The target is an Immunity protein 63 domain-containing protein from Bacteroidota.

Target sequence: MTLKEIKNKTLEIAEIINASPKLLPTFGHSVDGAHPHIESDSRGLHYLIIERGQELDRKTTTEIDELMFWIFNDVTFNISTQYELENRVKNKDCRRLMFSKQEELLGLINNDWKVREQKNHESILIRHPFDDFSSIRADFTKELRDSGMDNDIAWKKACDKYPLP

Starting binder sequence: MRRRFTNEELREIARAFLEREASGLSLEAREAIVNMALSRYRGSIEYFLYVLSRLARRYEDYEERR

Modelled complex:
Amino acid sequence: MTLKEIKNKTLEIAEIINASPKLLPTFGHSVDGAHPHIESDSRGLHYLIIERGQELDRKTTTEIDELMFWIFNDVTFNISTQYELENRVKNKDCRRLMFSKQEELLGLINNDWKVREQKNHESILIRHPFDDFSSIRADFTKELRDSGMDNDIAWKKACDKYPLP
Amino acid sequence: MRRRFTNEELREIARAFLEREASGLSLEAREAIVNMALSRYRGSIEYFLYVLSRLARRYEDYEERR
């Protein structure tokens, strides 16, 4: 599959979710700022992140649908983080809105992608449960430290008042 | 067996990074960024720090436009 064909498919999918062109990868070249870019060769389809000439990440597949998932997993992540920033609910873990929005956007494209990302989010939440106290606990810890309390004692008191999940 | 950071170690690394590189953001913003970046951790600290940096710049840009 040529880079032109990959780009055209990416643009078609981007229209479904009204993604800004700035969120899409570049095709056949990299740009500064570690923006993702796509290459195609005899080894397959490559999703690359390069920063200052150093390869930070590389994923390779022979399947165009897998490449499209990688592209739009990143695109929907960026849309959903911006959406959360603009619609923040005080004293709620930001991932509540962010995960829901990302899953919704993927579902507009492909329901299997929505389900795949829902499972990934469930796995993340096993290791990192929602923490609605994260911000207020951090603020309280800082308050106690600024009053002269030992760092470890301040953290312990903050966790007593605002328990870890 | 891959080396692992504990959940608290990852959060500590992220908080320290943001205090150095994005100290102008509120603690609320920095905690949100930490929680978002944890969803992108795949075992590479270098990639994790890149995600943190990218999110921090987005938050800074948003605050400038307001």

All structures and outcomes described here are computed predictions, and none has been tested by experiment.

The first candidate, Y50F, is predicted to be an affinity-neutral change to the starting design, which remains the reference. In the binder's third helix, Y50 hydrogen-bonds to the backbone of target A34 and rests against A34, I49 and L56. Phenylalanine loses that bond and trades target I49 for E51, suggesting that the hydroxyl contributes little.

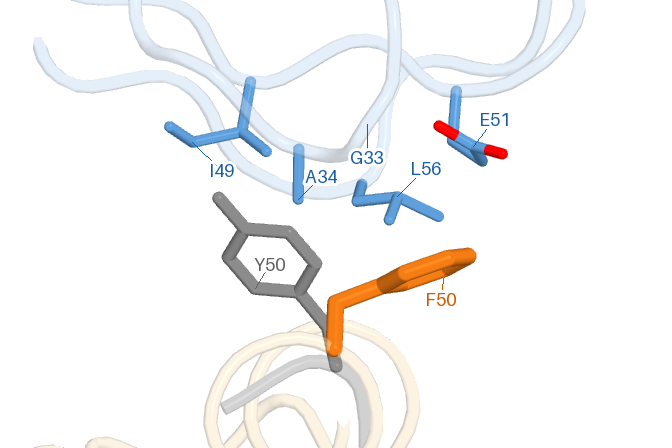
Y50F is shown with the old side chain in gray, the new one in orange, and target G33, A34, I49, E51 and L56 in blue. Throughout, dashed lines are the polar contacts of just the one model drawn; the description keeps to bonds found in a majority of the models.

A32V/R40L is likely to be highly detrimental to binding relative to the reference, and is discarded. Both positions lie in the binder's second helix. Valine touches target C94 as alanine did, while leucine keeps target F77 but gives up arginine's salt bridge to D74 and hydrogen bond to N73. Losing these polar partners is a plausible cause, although the two replacements are not separated.

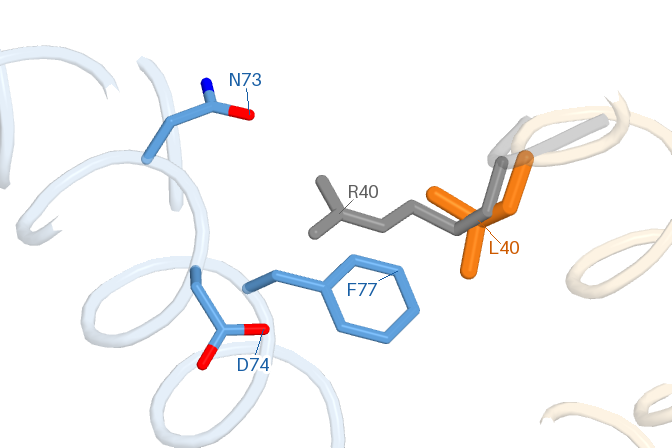
Binder replacement R40L is shown with target N73, D74 and F77.

Compared with the reference, the R54K candidate is predicted to bind tighter, and it becomes the new reference. Arginine in the third helix forms a salt bridge with target D74 and a hydrogen bond with N78, whereas lysine finds no lasting partner. The contacts do not explain the gain.

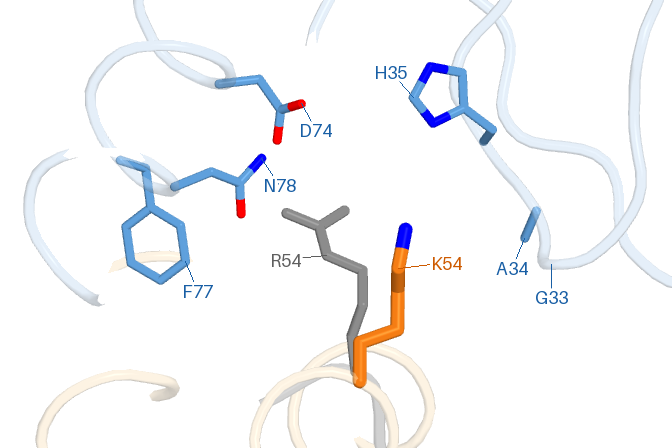
R54K appears near target A34, H35, D74, F77 and N78.

Introducing R40Y into the binder sharply lowers its predicted affinity, so the reference stands. The ring lies against target F77 and I124, but the links to D74 and N73 disappear, and binder N7 loses its hold on target R127 and H128. Aromatic packing apparently cannot substitute for a positive charge beside the target's aspartate.

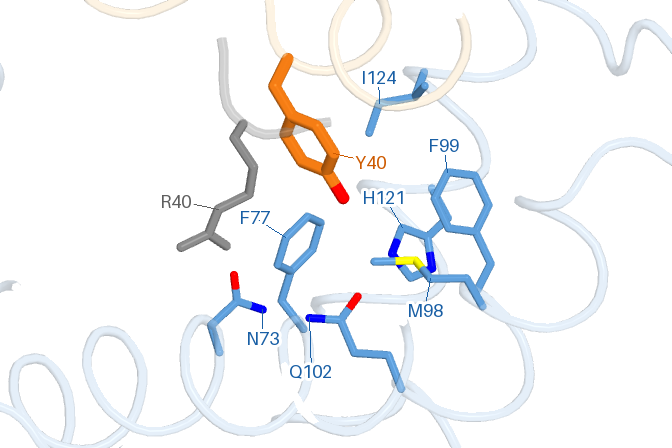
R40Y is drawn among target residues including N73, F77, F99 and I124.

The computed outcome of N35L/M36L for engagement of the target is an improvement, and both second-helix replacements are carried forward. Binder L35 retains the contact with target R95 and adds D131. Binder L36 sits against target T81, C94 and M98 as methionine did, without reaching E84. Elsewhere, binder R11 gains a salt bridge to target D131. Leucines favor helices and may suit this partly nonpolar surface, but neither can be credited alone.

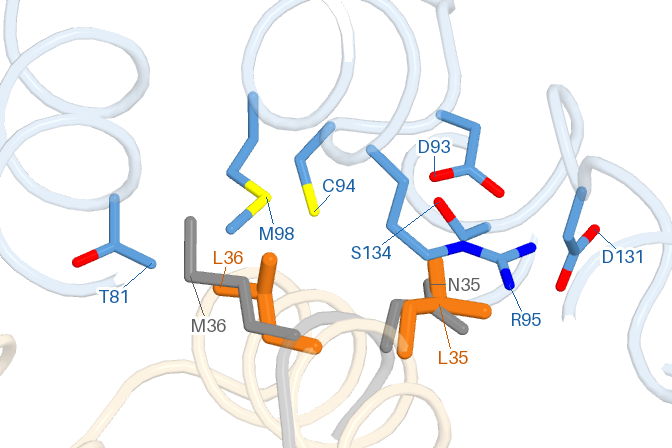
N35L and M36L are shown with target T81, C94, R95, M98 and D131.

The Y50R/Y59R candidate, set against the reference, is predicted to be an equivalent binder and is not kept. In the third helix, R50 exchanges tyrosine's packing against target I49 and L56 for a salt bridge to E51, and its backbone partner shifts from A34 to G33. Binder R59 still touches target L85, but a hydrogen bond to R88 gives way to an encounter between positive charges. Gains and losses may cancel.

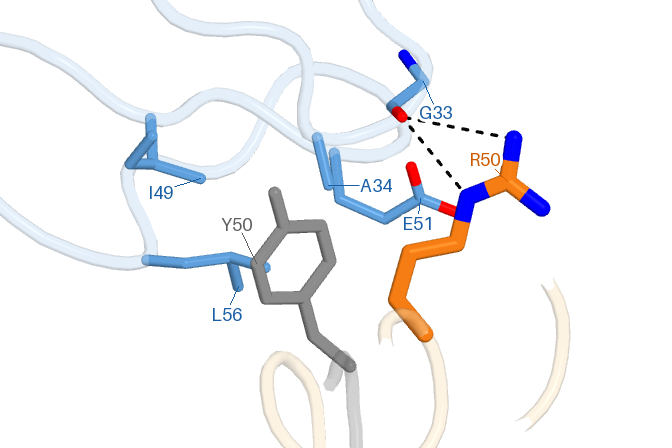
Y50R appears beside target G33, A34, I49, E51 and L56.

For the binder in complex with the target, N7D/R15A is modelled as an affinity-reducing change and is dropped. In the first helix, D7 replaces a hydrogen bond to the backbone of target R127 with a salt bridge to that residue, and also bonds to H128. However, binder A15 loses arginine's contact with target W155, and the bridge from binder R11 to target D131 breaks. These losses may outweigh the new ion pair.

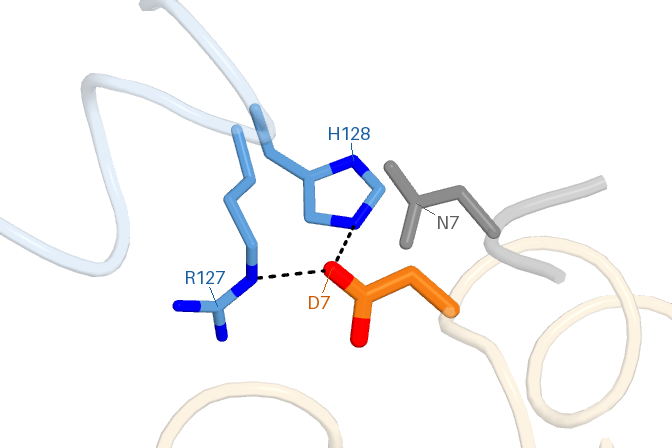
N7D is shown with target R127 and H128.

S39Q/Y62R is likely to be severely detrimental to binding, and the reference is unchanged. Glutamine in the second helix touches target F99 and I124, as serine did. Arginine in the third helix stays against target L85 and bonds to its backbone, but approaches the positive R88. A larger polar group in nonpolar surroundings, charge repulsion, or both could be responsible.

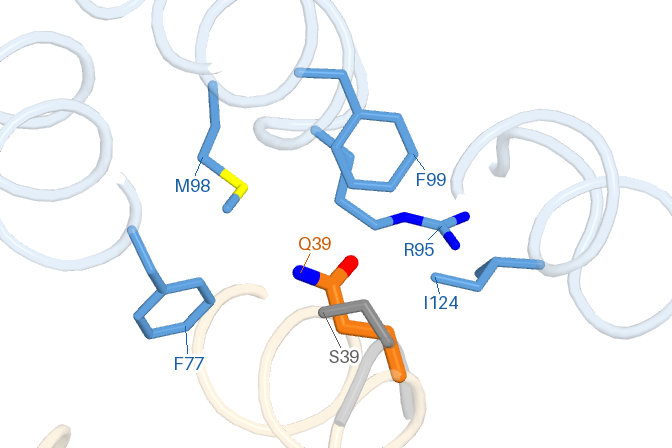
S39Q is drawn with target F77, R95, M98, F99 and I124.

Versus the reference, the N7S/S39V candidate is expected to bind tighter, and it takes over that role. Binder S7 hydrogen-bonds to target H128 in place of the R127 backbone. Binder V39 keeps target F99 and exchanges I124 for F77 and R95, while binder E8 newly meets target L164. A compact hydrophobic side chain plausibly suits the two aromatic rings, although the serine may share in the gain.

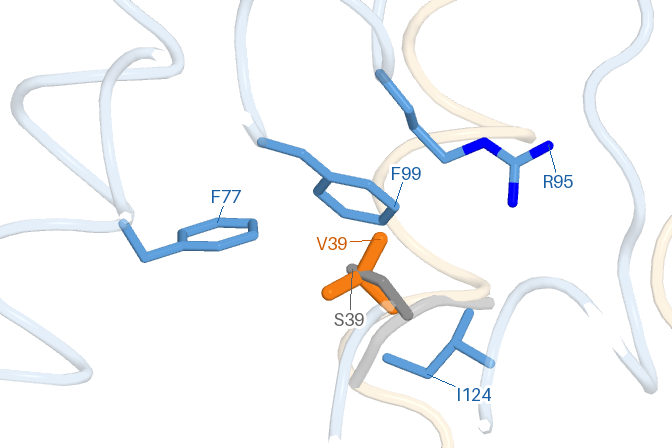
S39V is shown with target F77, R95, F99 and I124.

Introducing E8D/L38Y lowers the binder's computed affinity, and neither replacement is retained. The shorter aspartate in the first helix no longer reaches target L164. Tyrosine in the second helix preserves leucine's contact with target H128 and adds I124 and a hydrogen bond to R127. Yet binder S7 loses its hydrogen bond and binder R11 its salt bridge, so the pair may unsettle the first helix.

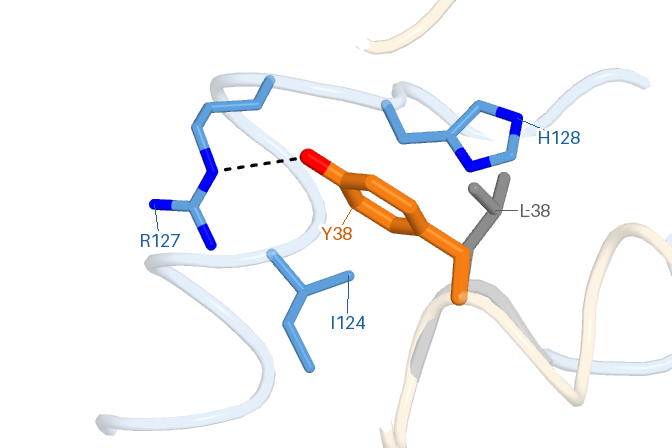
L38Y appears beside target I124, R127 and H128.

The predicted outcome of R15D/L36E for target engagement is a large loss, so the reference holds. Aspartate in the first helix removes a positive charge near target R137 but makes no stable contact. Glutamate occupies leucine's place against target T81, C94 and M98, close to the acidic E84. Partly burying a carboxylate there is probably costly, though binder R11 also loses its bridge to target D131, and R15D may contribute.

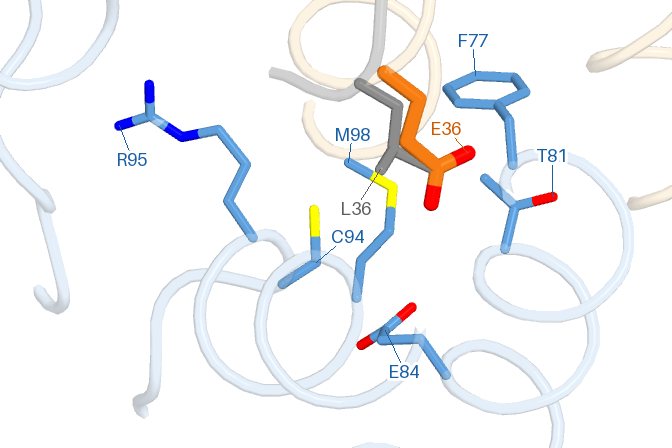
L36E is drawn with target T81, E84, C94 and M98.

The E31H candidate, set against the reference, is a weaker binder in the prediction and is set aside. Glutamate in the second helix hydrogen-bonds to target S134 and fits against S134, S135 and A138, whereas histidine touches only A138. The flexible carboxylate seems better matched to these serines than a rigid ring.

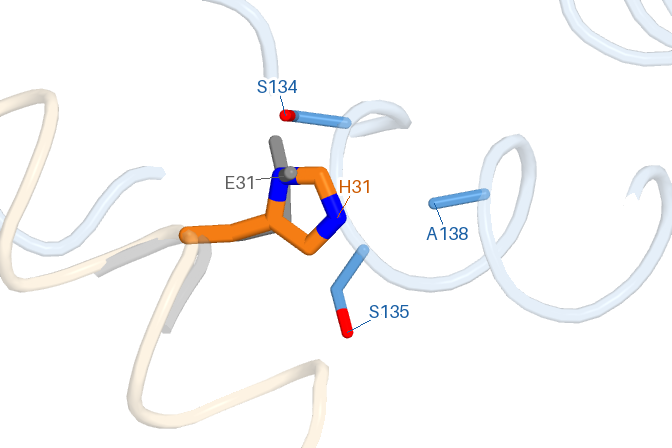
E31H is shown with target S134, S135 and A138.

In the modelled complex, F5Y is an affinity-neutral change and is not adopted. Neither ring at this binder loop position makes a persistent contact with the target, which may be why the added hydroxyl matters little despite some shifted contacts elsewhere.

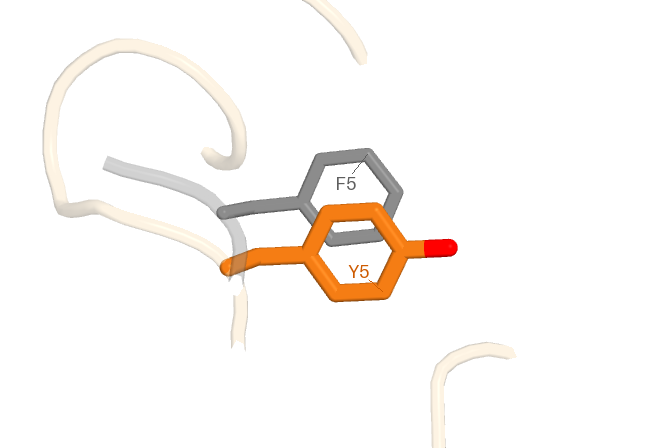
F5Y is shown with no target residue near enough to draw.

Y47F is likely to be neutral for binding, and the reference keeps its tyrosine. In the third helix, either ring lies against target I49 and D57, and phenylalanine also reaches L56. The ring appears to do the work without needing the hydroxyl.

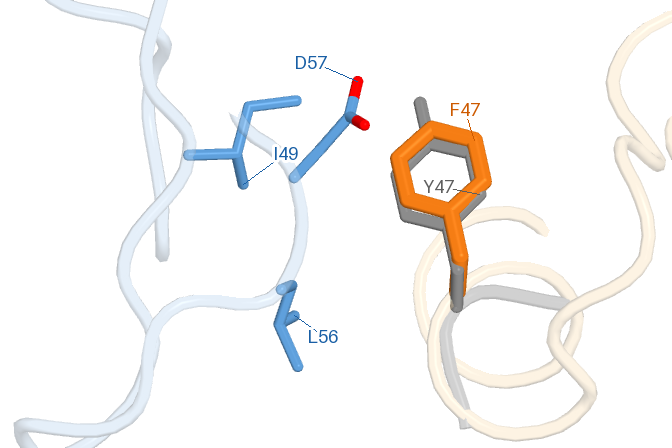
Y47F appears beside target I49, L56 and D57.

The R40K/R66Q candidate and the reference are predicted to bind about the same, so nothing is carried forward. Lysine preserves both the salt bridge to target D74 and the packing against F77. Position 66, at the binder's end, has no regular target partner as either arginine or glutamine.

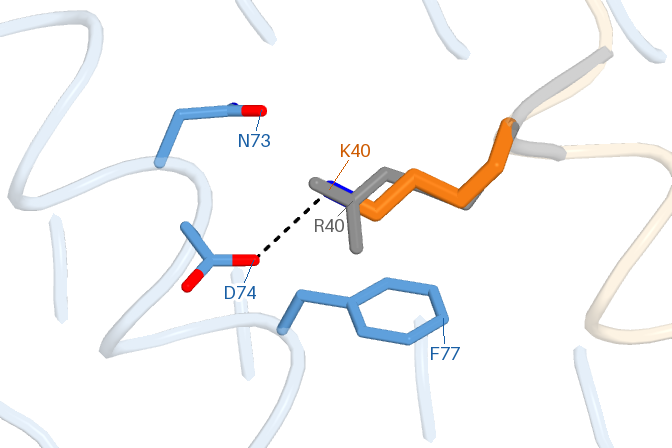
R40K is drawn with target N73, D74 and F77.

Introducing L27R/A29Q into the second helix leaves predicted affinity about level, and the reference stays. Arginine maintains leucine's contacts with target A138 and K142 and adds a salt bridge to D139, perhaps offset by repulsion from K142. Binder position 29 only grazes target R88 with either side chain.

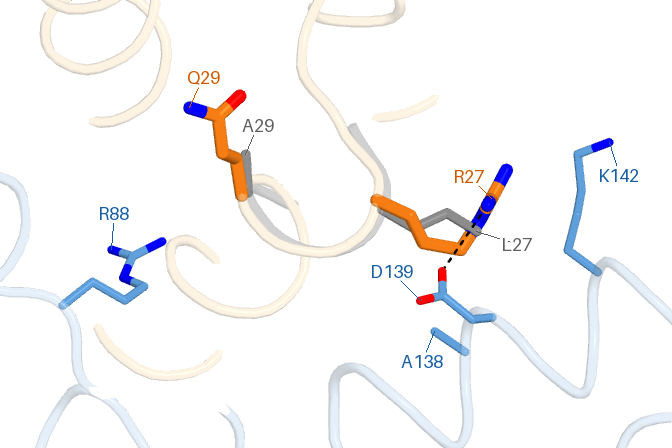
L27R and A29Q are shown with target R88, A138, D139 and K142.

The computed outcome of R40K alone for engagement of the target is essentially no change, and arginine is retained. Lysine again pairs with target D74 and lies against F77. Together with the leucine and tyrosine candidates, this suggests that the position needs a positive charge on a long side chain, which either basic residue supplies.

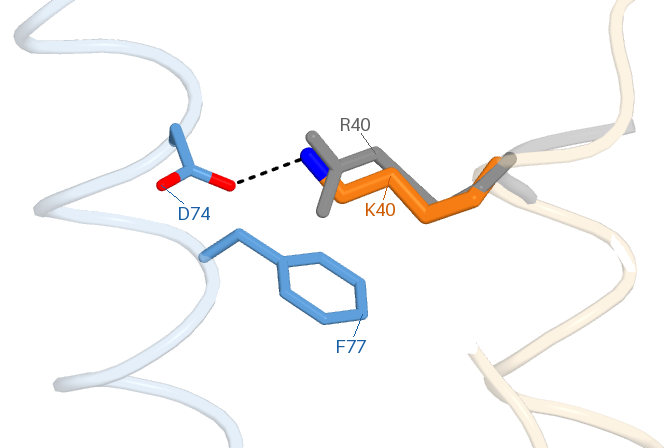
R40K appears beside target D74 and F77.

The best design overall carries N7S/N35L/M36L/S39V/R54K. It is predicted to bind far better than the starting design, and its interface is modelled with confidence.

Final binder sequence: MRRRFTSEELREIARAFLEREASGLSLEAREAIVLLALVRYRGSIEYFLYVLSKLARRYEDYEERR

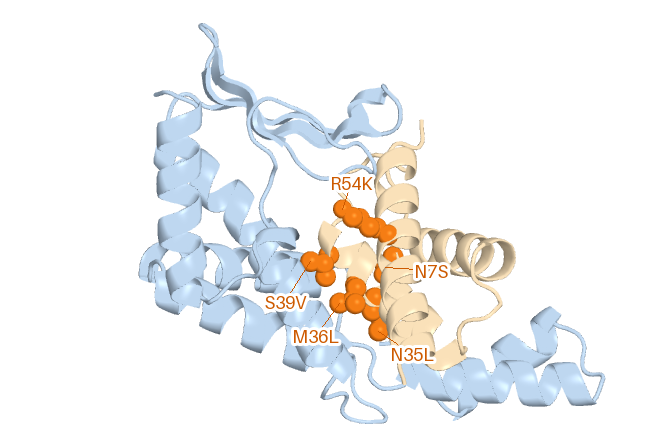
The final complex is shown with the target in pale blue, the binder in pale orange, and side chains that differ from the start as orange spheres.

Against this target, the predictions favor a second helix that combines moderate-sized hydrophobic residues with specific polar contacts. Binder L35, L36 and V39, each introduced as part of a pair, cover target F77, T81, C94, R95, M98 and F99. On either side, the binder does best with arginine or lysine at 40 for target D74, and glutamate at 31 for target S134. In the first helix, the favored arrangement places binder S7 at target H128 and binder R11 at target D131. The third helix accepts tyrosine or phenylalanine at 47 and 50, and fares better with lysine than arginine at 54.

The predictions argue against an uncharged residue at binder position 40 and histidine at 31. Less certainly, because the evidence comes from pairs, they also disfavor glutamate at 36, glutamine at 39 and arginine at 62. An added salt bridge brings no predicted benefit in candidates that also sacrifice existing packing or draw like charges together at the replaced residue forming it.